Swapping residues in a nanobody against a bacterial response regulator

The target is a two-component response regulator from Alcaligenaceae, possibly just one domain of it: MLAADGLLRIGLLEDDEDFRDELALGLEGFGFKVVFVRGDSASFYEALQAQACDIVILDANVPGDDGFSVATRLRAHGNLGIIMLTGRGALEDRVRGLEGGPTPI

The starting nanobody, numbered sequentially like the target rather than by an antibody scheme: QVQLVESGGGLVRTGGSLRLSCAASGSISSNSVWKWYRQAPGLQREWIATISSRGRAAYASSVEGRFTGSRENEETVYLYLNNLEPEDTAVYYCEVNDNDRLADYWGQGTQVTVSS

The predicted pose of the binder on its target:
């Protein structure tokens, strides 16, 4: 289900503080709600237990489990949308694809 | 329990300016995100600005270039409203997304009325 205001809720895993800030602002400009950001896999798992998301965006290179390992673990447990950061330009294109419609699981 | 209080609203003429403030009654984590919304009578609440934990801001196209958000400190943000028009008349709301606590806080709103 969408957030109370109809926006898709995003959890973001990225340890670079400047890039993380830029990503979060961009996502909100496209009409998504960033409900938390975390810089390491352990705190990311904890945040997911406490705050529901529709989509998670995962950088591969973070302290703890790498983002691909995080993605594998998360797929086993839900209907969560998962986007891997494979380059900054690729993320912007994927975010545009989510605009204005329901997200496939 | 944290509470947010908006202030600085009021009656202003077209072309005028106001500074809104939003203050938290308690501690907000340093990596929290502050947001401004407005709601005119009979309309849905409209997102207008986000102020990131690092002091960057994003704006809705309806207010970009006229409104400026800034973070004063970890518990207070401002929204500068410039070149106001009657269509800016609304109740303005502040929201904080406390990233560490995973909690959202809302203020009661402050009325802005722009007269011709």
């Amino acid at each position: 289900m969408l957030a109370a205001d109809g926006l898709l809720r995003i959890g973001l895993l990225e340890d670079d503080e400047d890039f993380r800030d830029e990503l979060a602002l961009g996502l909100e400009g496209f009409g998504f709600k960033v409900v938390f950001v975390r810089g390491d896999s352990a705190s990311f798992y904890e945040a997911l237990q406490a705050q529901a998301c529709d989509i998670v965006i995962l950088d591969a290179n973070v302290p703890g489990d790498d983002g691909f390992s995080v993605a594998t673990r998360l797929r086993a447990h839900g209907n969560l949308g998962i986007i891997m950061l494979t380059g900054r330009g690729a993320l912007e294109d994927r975010v545009r694809g989510l605009e204005g419609g329901p997200t496939p699981i | 329990q944290v509470q947010l209080v908006e202030s600085g609203g009021g009656l202003v003429r077209t072309g005028g300016s106001l500074r809104l403030s939003c203050a938290a009654s308690g501690s907000i984590s340093s990596n929290s995100v502050w947001k401004w919304y407005r709601q005119a009578p009979g309309l849905q609440r409209e997102w207008i600005a986000t102020i990131s934990s690092r002091g960057r801001a994003a704006y809705a196209s309806s207010v970009e270039g006229r409104f400026t958000g800034s973070r004063e400190n970890e518990e207070t943000v401002y929204l500068y409203l410039n070149n106001l028009e009657p269509e800016d008349t609304a109740v303005y709301y502040c929201e904080v997304n406390d990233n560490d606590r995973l909690a959202d806080y809302w203020g009661q709103g402050t009325q802005v009325t722009v007269s011709s």

Every structure here is computed, and every verdict on binding is a prediction drawn from the modelled interface, not a measurement.

Does S52T+D100V improve binding, or is it a liability? In the binder's CDR2, S52 hydrogen-bonds to the target's D21 and rests against L25, while D100 in CDR3 only grazes target R38. The pair is predicted to be a serious liability. No reliable pose emerges, so there are no new contacts to inspect. Threonine's extra methyl may crowd the target helix, or valine may suit R38 less than an acid does. The starting sequence remains the working design.

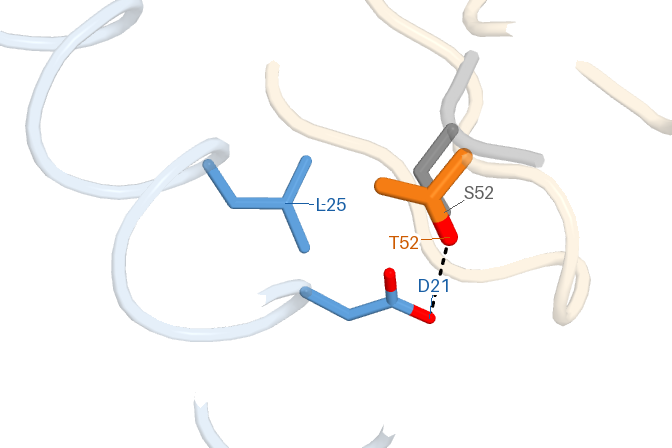
S52T beside target D21 and L25, with the old side chain gray, the new one orange and the target's residues blue. In every panel, a dashed line is a polar contact in that particular model; only those that persist from model to model count as bonds in the text.

Is R56D+L102F likely to hurt the interaction? Binder R56, in CDR2, forms a salt bridge with target D21, hydrogen-bonds to the D18 backbone and leans on L25. Binder L102, in CDR3, lies against target F36 and A47. Yes, the predicted harm is severe. The model cannot place this variant with confidence. Aspartate could be repelled by the acidic helix, and phenylalanine could be too bulky, but their effects cannot be separated.

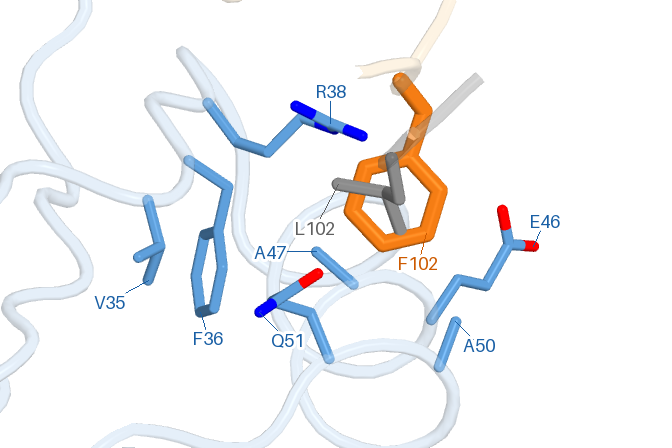
L102F with target V35, F36, R38, E46, A47, A50 and Q51.

Does the S53R+L102G variant hold onto the target as well as the working design? Binder S53, in CDR2, only brushes target D21, while L102 supplies the hydrophobic contact with target F36 and A47. No, it is expected to hold on far less well, and no dependable pose is found. Glycine removes the leucine side chain and may loosen the loop, though the long arginine could also be responsible.

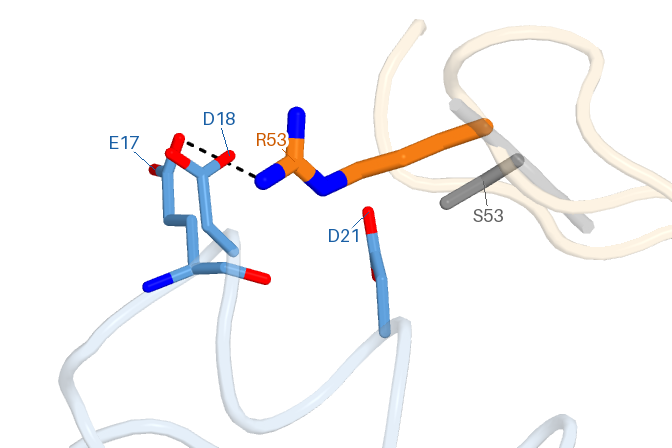
S53R near target E17, D18 and D21.

What is the net effect of S52T+R54K? Binder S52 touches target D21 and L25, and R54, also in CDR2, lies along E17, D18 and D21, forming salt bridges with E17 and D18. The prediction is a net loss in binding. T52 keeps the hydrogen bond to D21, and K54 keeps the bridge to E17 but loses D18. Either swap could be costly, although threonine at 52 has now appeared in both this setback and the first.

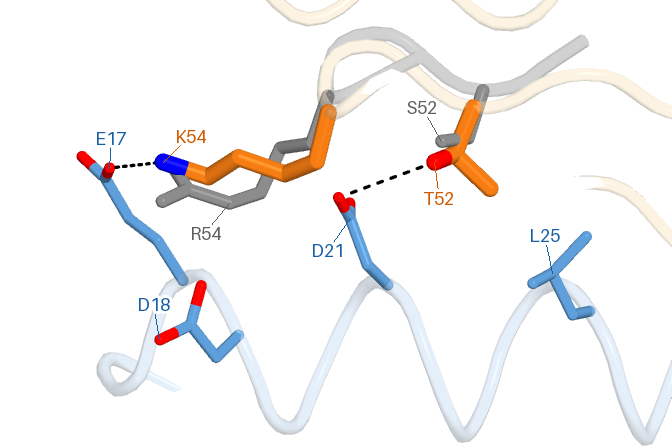
R54K and S52T facing target E17, D18, D21 and L25.

Does R54S+E95D retain less affinity than the working design? Binder R54 pairs with target E17 and D18, and E95 in CDR3 pairs with target K33. No, predicted affinity is about the same. S54 gives up its salt bridges for a hydrogen bond to D21, D95 still reaches K33, and binder K35 gains contacts with target E28 and the V34 backbone. Arginine at 54 therefore seems dispensable here, perhaps because exposed salt bridges compete with water. The working design is unchanged.

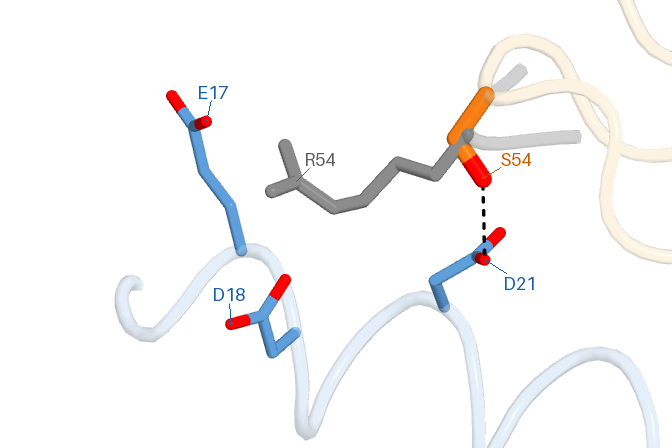
R54S with target E17, D18 and D21.

Does R54F+A58P help binding, or is it a liability? Binder R54 faces the target's acidic E17, D18 and D21, and A58 in CDR2 sits against target L25. It is a major liability in the prediction, with no trustworthy pose. An aromatic ring may be a poor partner for those acids, and proline may distort the binder's backbone.

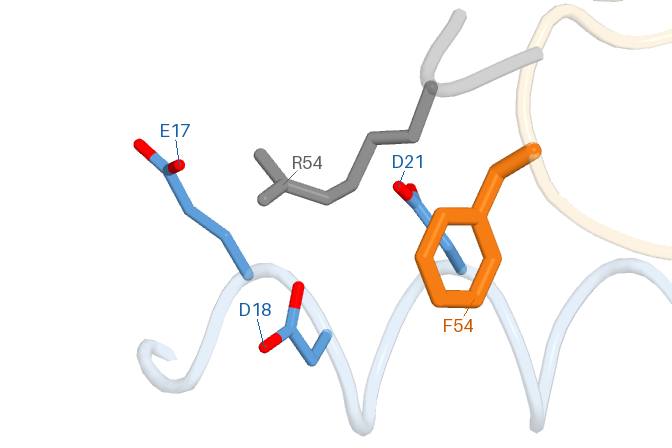
R54F beside target E17, D18 and D21.

Is S52N+A57I likely to hurt the interaction? Binder S52 contacts target D21 and L25, while A57 in CDR2 hardly reaches L25. No, it should help, and the variant becomes the working design. N52 keeps the hydrogen bond to D21, and I57 stays at the margin. Binder K35 and framework W47 settle against target E28, and K35 bonds to the V34 backbone. The swapped residues' own contacts do not explain the gain, which may come from better seating overall.

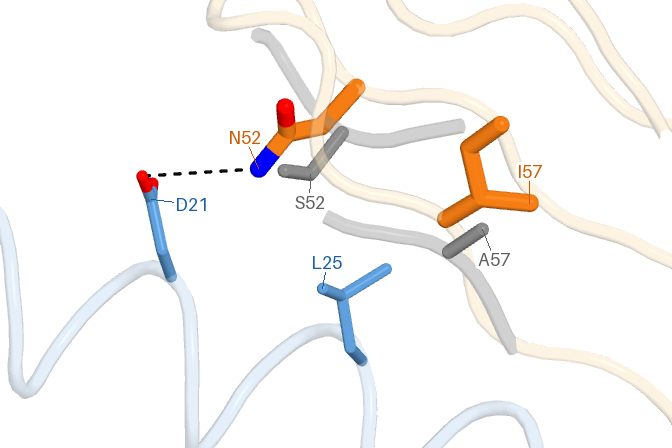
S52N and A57I near target D21 and L25.

Does the A58V+N99Y variant hold on as well as before? Binder A58 touches target L25. Binder N99, in CDR3, rests on the target strand at F36 and hydrogen-bonds to R38 and the V37 backbone. Yes, it is predicted to hold on even better, and both swaps are carried forward. V58 covers L25 and G29, while Y99 lies across V34, V35, F36 and V37 and keeps a backbone hydrogen bond to R38. The pose shifts, bringing binder R56 to target E22 and costing binder T50 its hydrogen bond to E28. Broader burial of nonpolar surface probably outweighs the lost polar contacts.

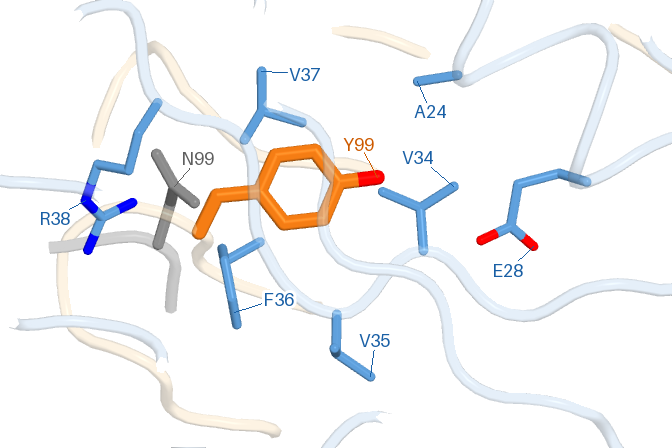
N99Y with target A24, E28 and V34 through R38.

What is the net effect of N52D+Y99I? Binder N52 now rests on target L25, and Y99 spans target V34 through V37. A large net loss in binding is predicted, and the model settles on no convincing pose. Aspartate would bring negative charge close to the acidic helix, while isoleucine may cover the strand less well than a flat ring.

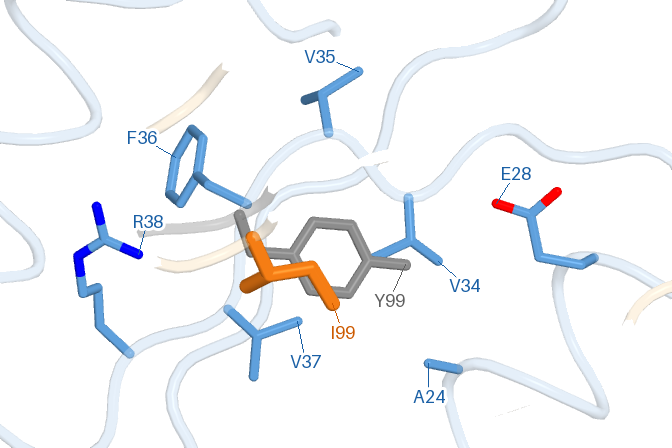
Y99I with target A24, E28 and V34 through R38.

Does S53I+R56H retain less affinity than the working design? Binder S53 has no lasting contact with the target, and R56 forms a salt bridge with target E22. No, its predicted affinity is higher, so it becomes the working design. H56 lies against E22 and hydrogen-bonds to it, while I53 merely skims D21. Binder N52 gains hydrogen bonds to E22 and the D21 backbone. CDR2 may now fit the helix more closely, though neither swap can claim the credit alone.

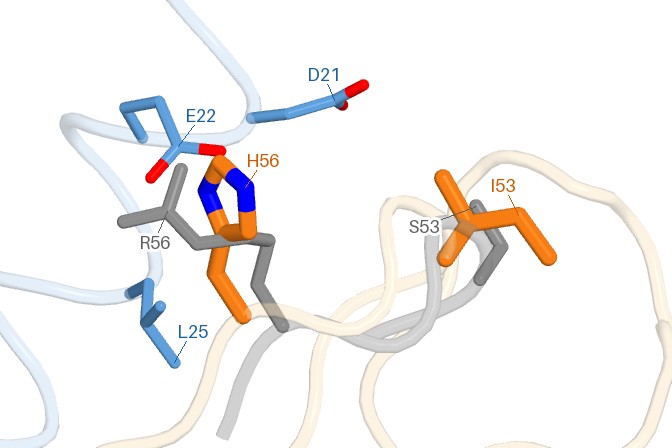
R56H and S53I beside target D21, E22 and L25.

Does T50N+D104A improve binding, or is it a liability? Binder T50, in CDR2, nestles against target L25 and E28, and D104 in CDR3 forms a salt bridge with target K33. It is a heavy liability according to the model. N50 adds hydrogen bonds to the helix backbone, but A104 scarcely reaches K33, binder V58 leaves target G29, and Y99 leaves target V35. The new bonds apparently cannot make up for the lost charge pair and packing.

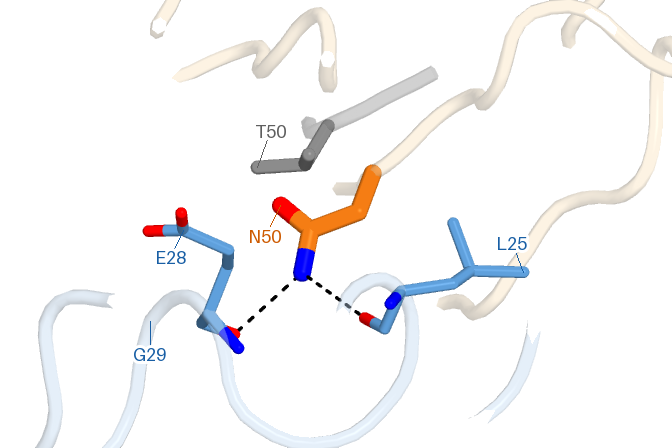
T50N with target L25, E28 and G29.

Is V58A+D104E likely to hurt the interaction? Binder V58 covers target L25 and G29, and D104 pairs with target K33. Yes, it likely hurts. E104 bridges to both K33 and R9 on the target, but A58 touches only L25, and binder N31, D100 and L102 lose contacts with target V37, R38 and Q51 respectively. The smaller alanine or the longer acid may reseat the binder, and the added salt bridge does not appear to compensate.

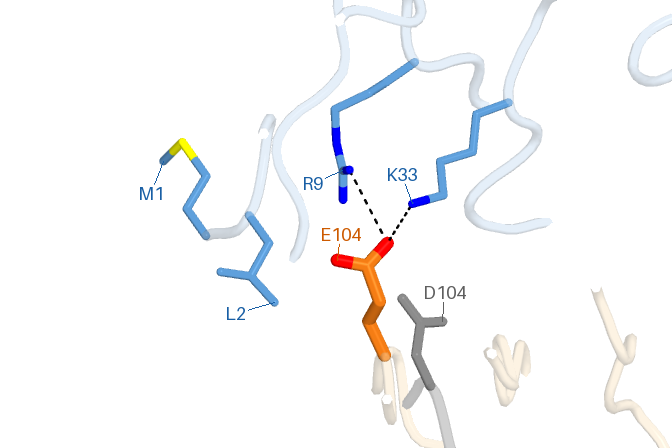
D104E with target M1, L2, R9 and K33.

Does the V58A+Y99N variant still hold on as well? Binder V58 sits over target L25 and G29, and Y99 over target V34 through V37. No, restoring these starting residues is predicted to weaken its hold greatly. N99 recovers hydrogen bonds to V37 and R38 but loses the ring's broad contact, and A58 again loses G29. The drop is larger than with V58A+D104E, which suggests that the tyrosine matters, though it is never changed alone.

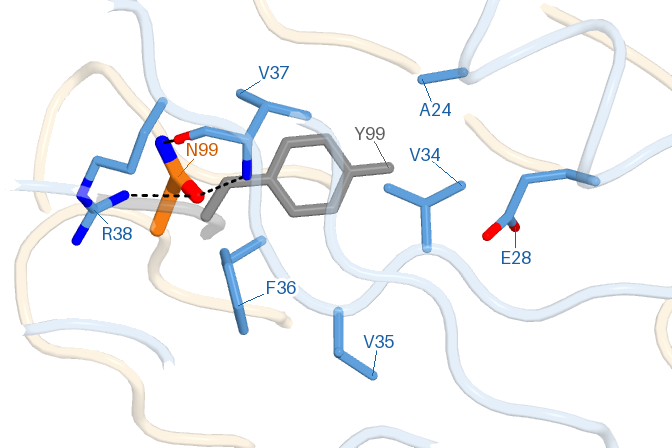
Y99N with target A24, E28 and V34 through R38.

What is the net effect of K35Y+T50W? Binder K35, in CDR1, lies against target E28 and forms a salt bridge with it, while T50 touches L25 and E28. The model predicts a steep net loss in binding. Y35 offers E28 only a hydrogen bond, W50 lies on D21 and L25, and binder N52 loses its contacts with D21, E22 and L25. The large rings probably crowd CDR2 out of position while also sacrificing a charge pair.

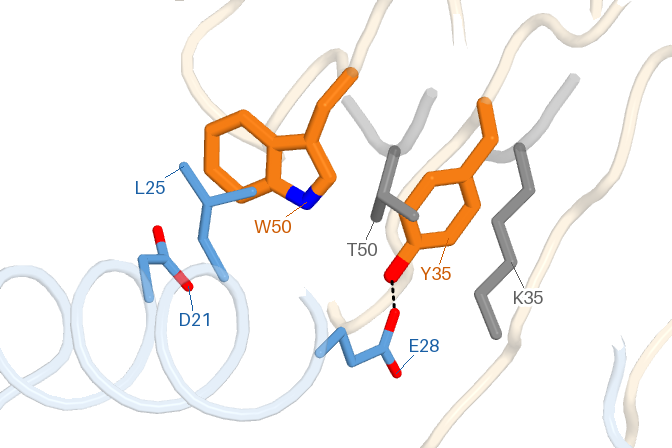
T50W and K35Y with target D21, L25 and E28.

Does N52F+Y99N retain less affinity than the working design? Binder N52 hydrogen-bonds to target E22 and the D21 backbone and touches L25, while Y99 covers the target strand. Yes, far less is predicted, and no credible pose remains. Phenylalanine's side chain cannot make those hydrogen bonds, and asparagine is much smaller than tyrosine, so the helix and strand contacts may weaken together.

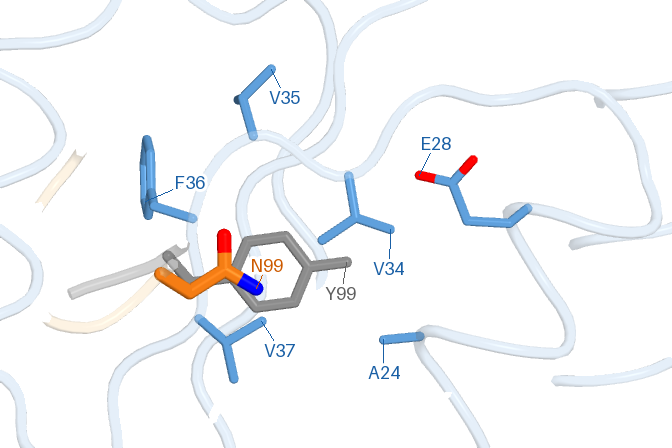
Y99N, overlaid on the working design's pose, with target A24, E28 and V34 through V37.

Does K35D+Y99F improve binding, or is it a liability? Binder K35 pairs with target E28, and Y99 lies across target V34 through V37. It is predicted to be a severe liability, and the pose is too uncertain to read. Turning an attraction to E28 into a repulsion is the likelier cause, since phenylalanine keeps the ring, but a role for the tyrosine hydroxyl cannot be excluded.

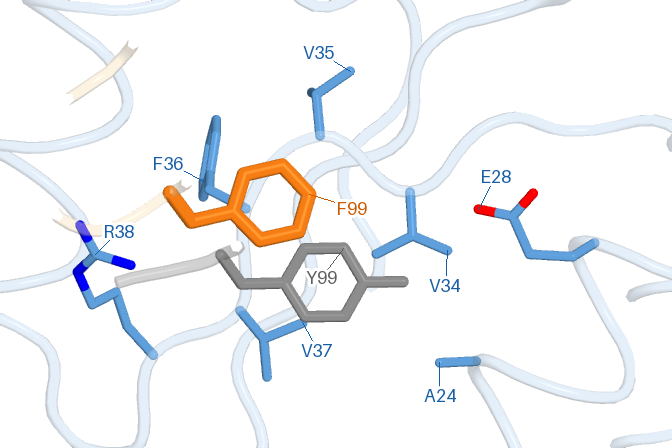
Y99F with target A24, E28 and V34 through R38.

The best design overall carries S52N+S53I+R56H+A57I+A58V+N99Y. It has a confidently modelled interface and is predicted to bind far better than the start.

Its sequence is: QVQLVESGGGLVRTGGSLRLSCAASGSISSNSVWKWYRQAPGLQREWIATINIRGHIVYASSVEGRFTGSRENEETVYLYLNNLEPEDTAVYYCEVNDYDRLADYWGQGTQVTVSS

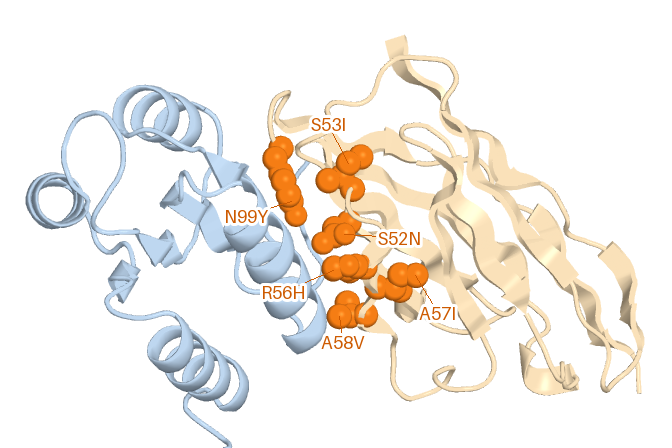
The whole final complex, with the target pale blue, the binder pale orange and the side chains that differ from the start as orange spheres.

Against this target, the predictions favor a binder that grips both the acidic helix and the neighboring strand. Along the helix, they favor neutral hydrogen-bonding side chains facing target D21 and E22, as with binder N52 and H56, and compact ones over L25 and G29, as with T50 and V58. Binder position 54 accepts serine as well as arginine in the starting design, and the isoleucines at 53 and 57 make little direct contact. Across target V34 through V37, they favor a broad tyrosine at 99, with L102 against F36. They also favor complementary charges: binder K35 for target E28, E95 and D104 for K33, and D100 for R38.

The predictions disfavor variants that aim acids at the acidic helix, put large rings at 50, 52 or 54, or give up the packing at 58, 99 or 102. Because every swap comes paired with another, these preferences remain inferences rather than verdicts on single residues.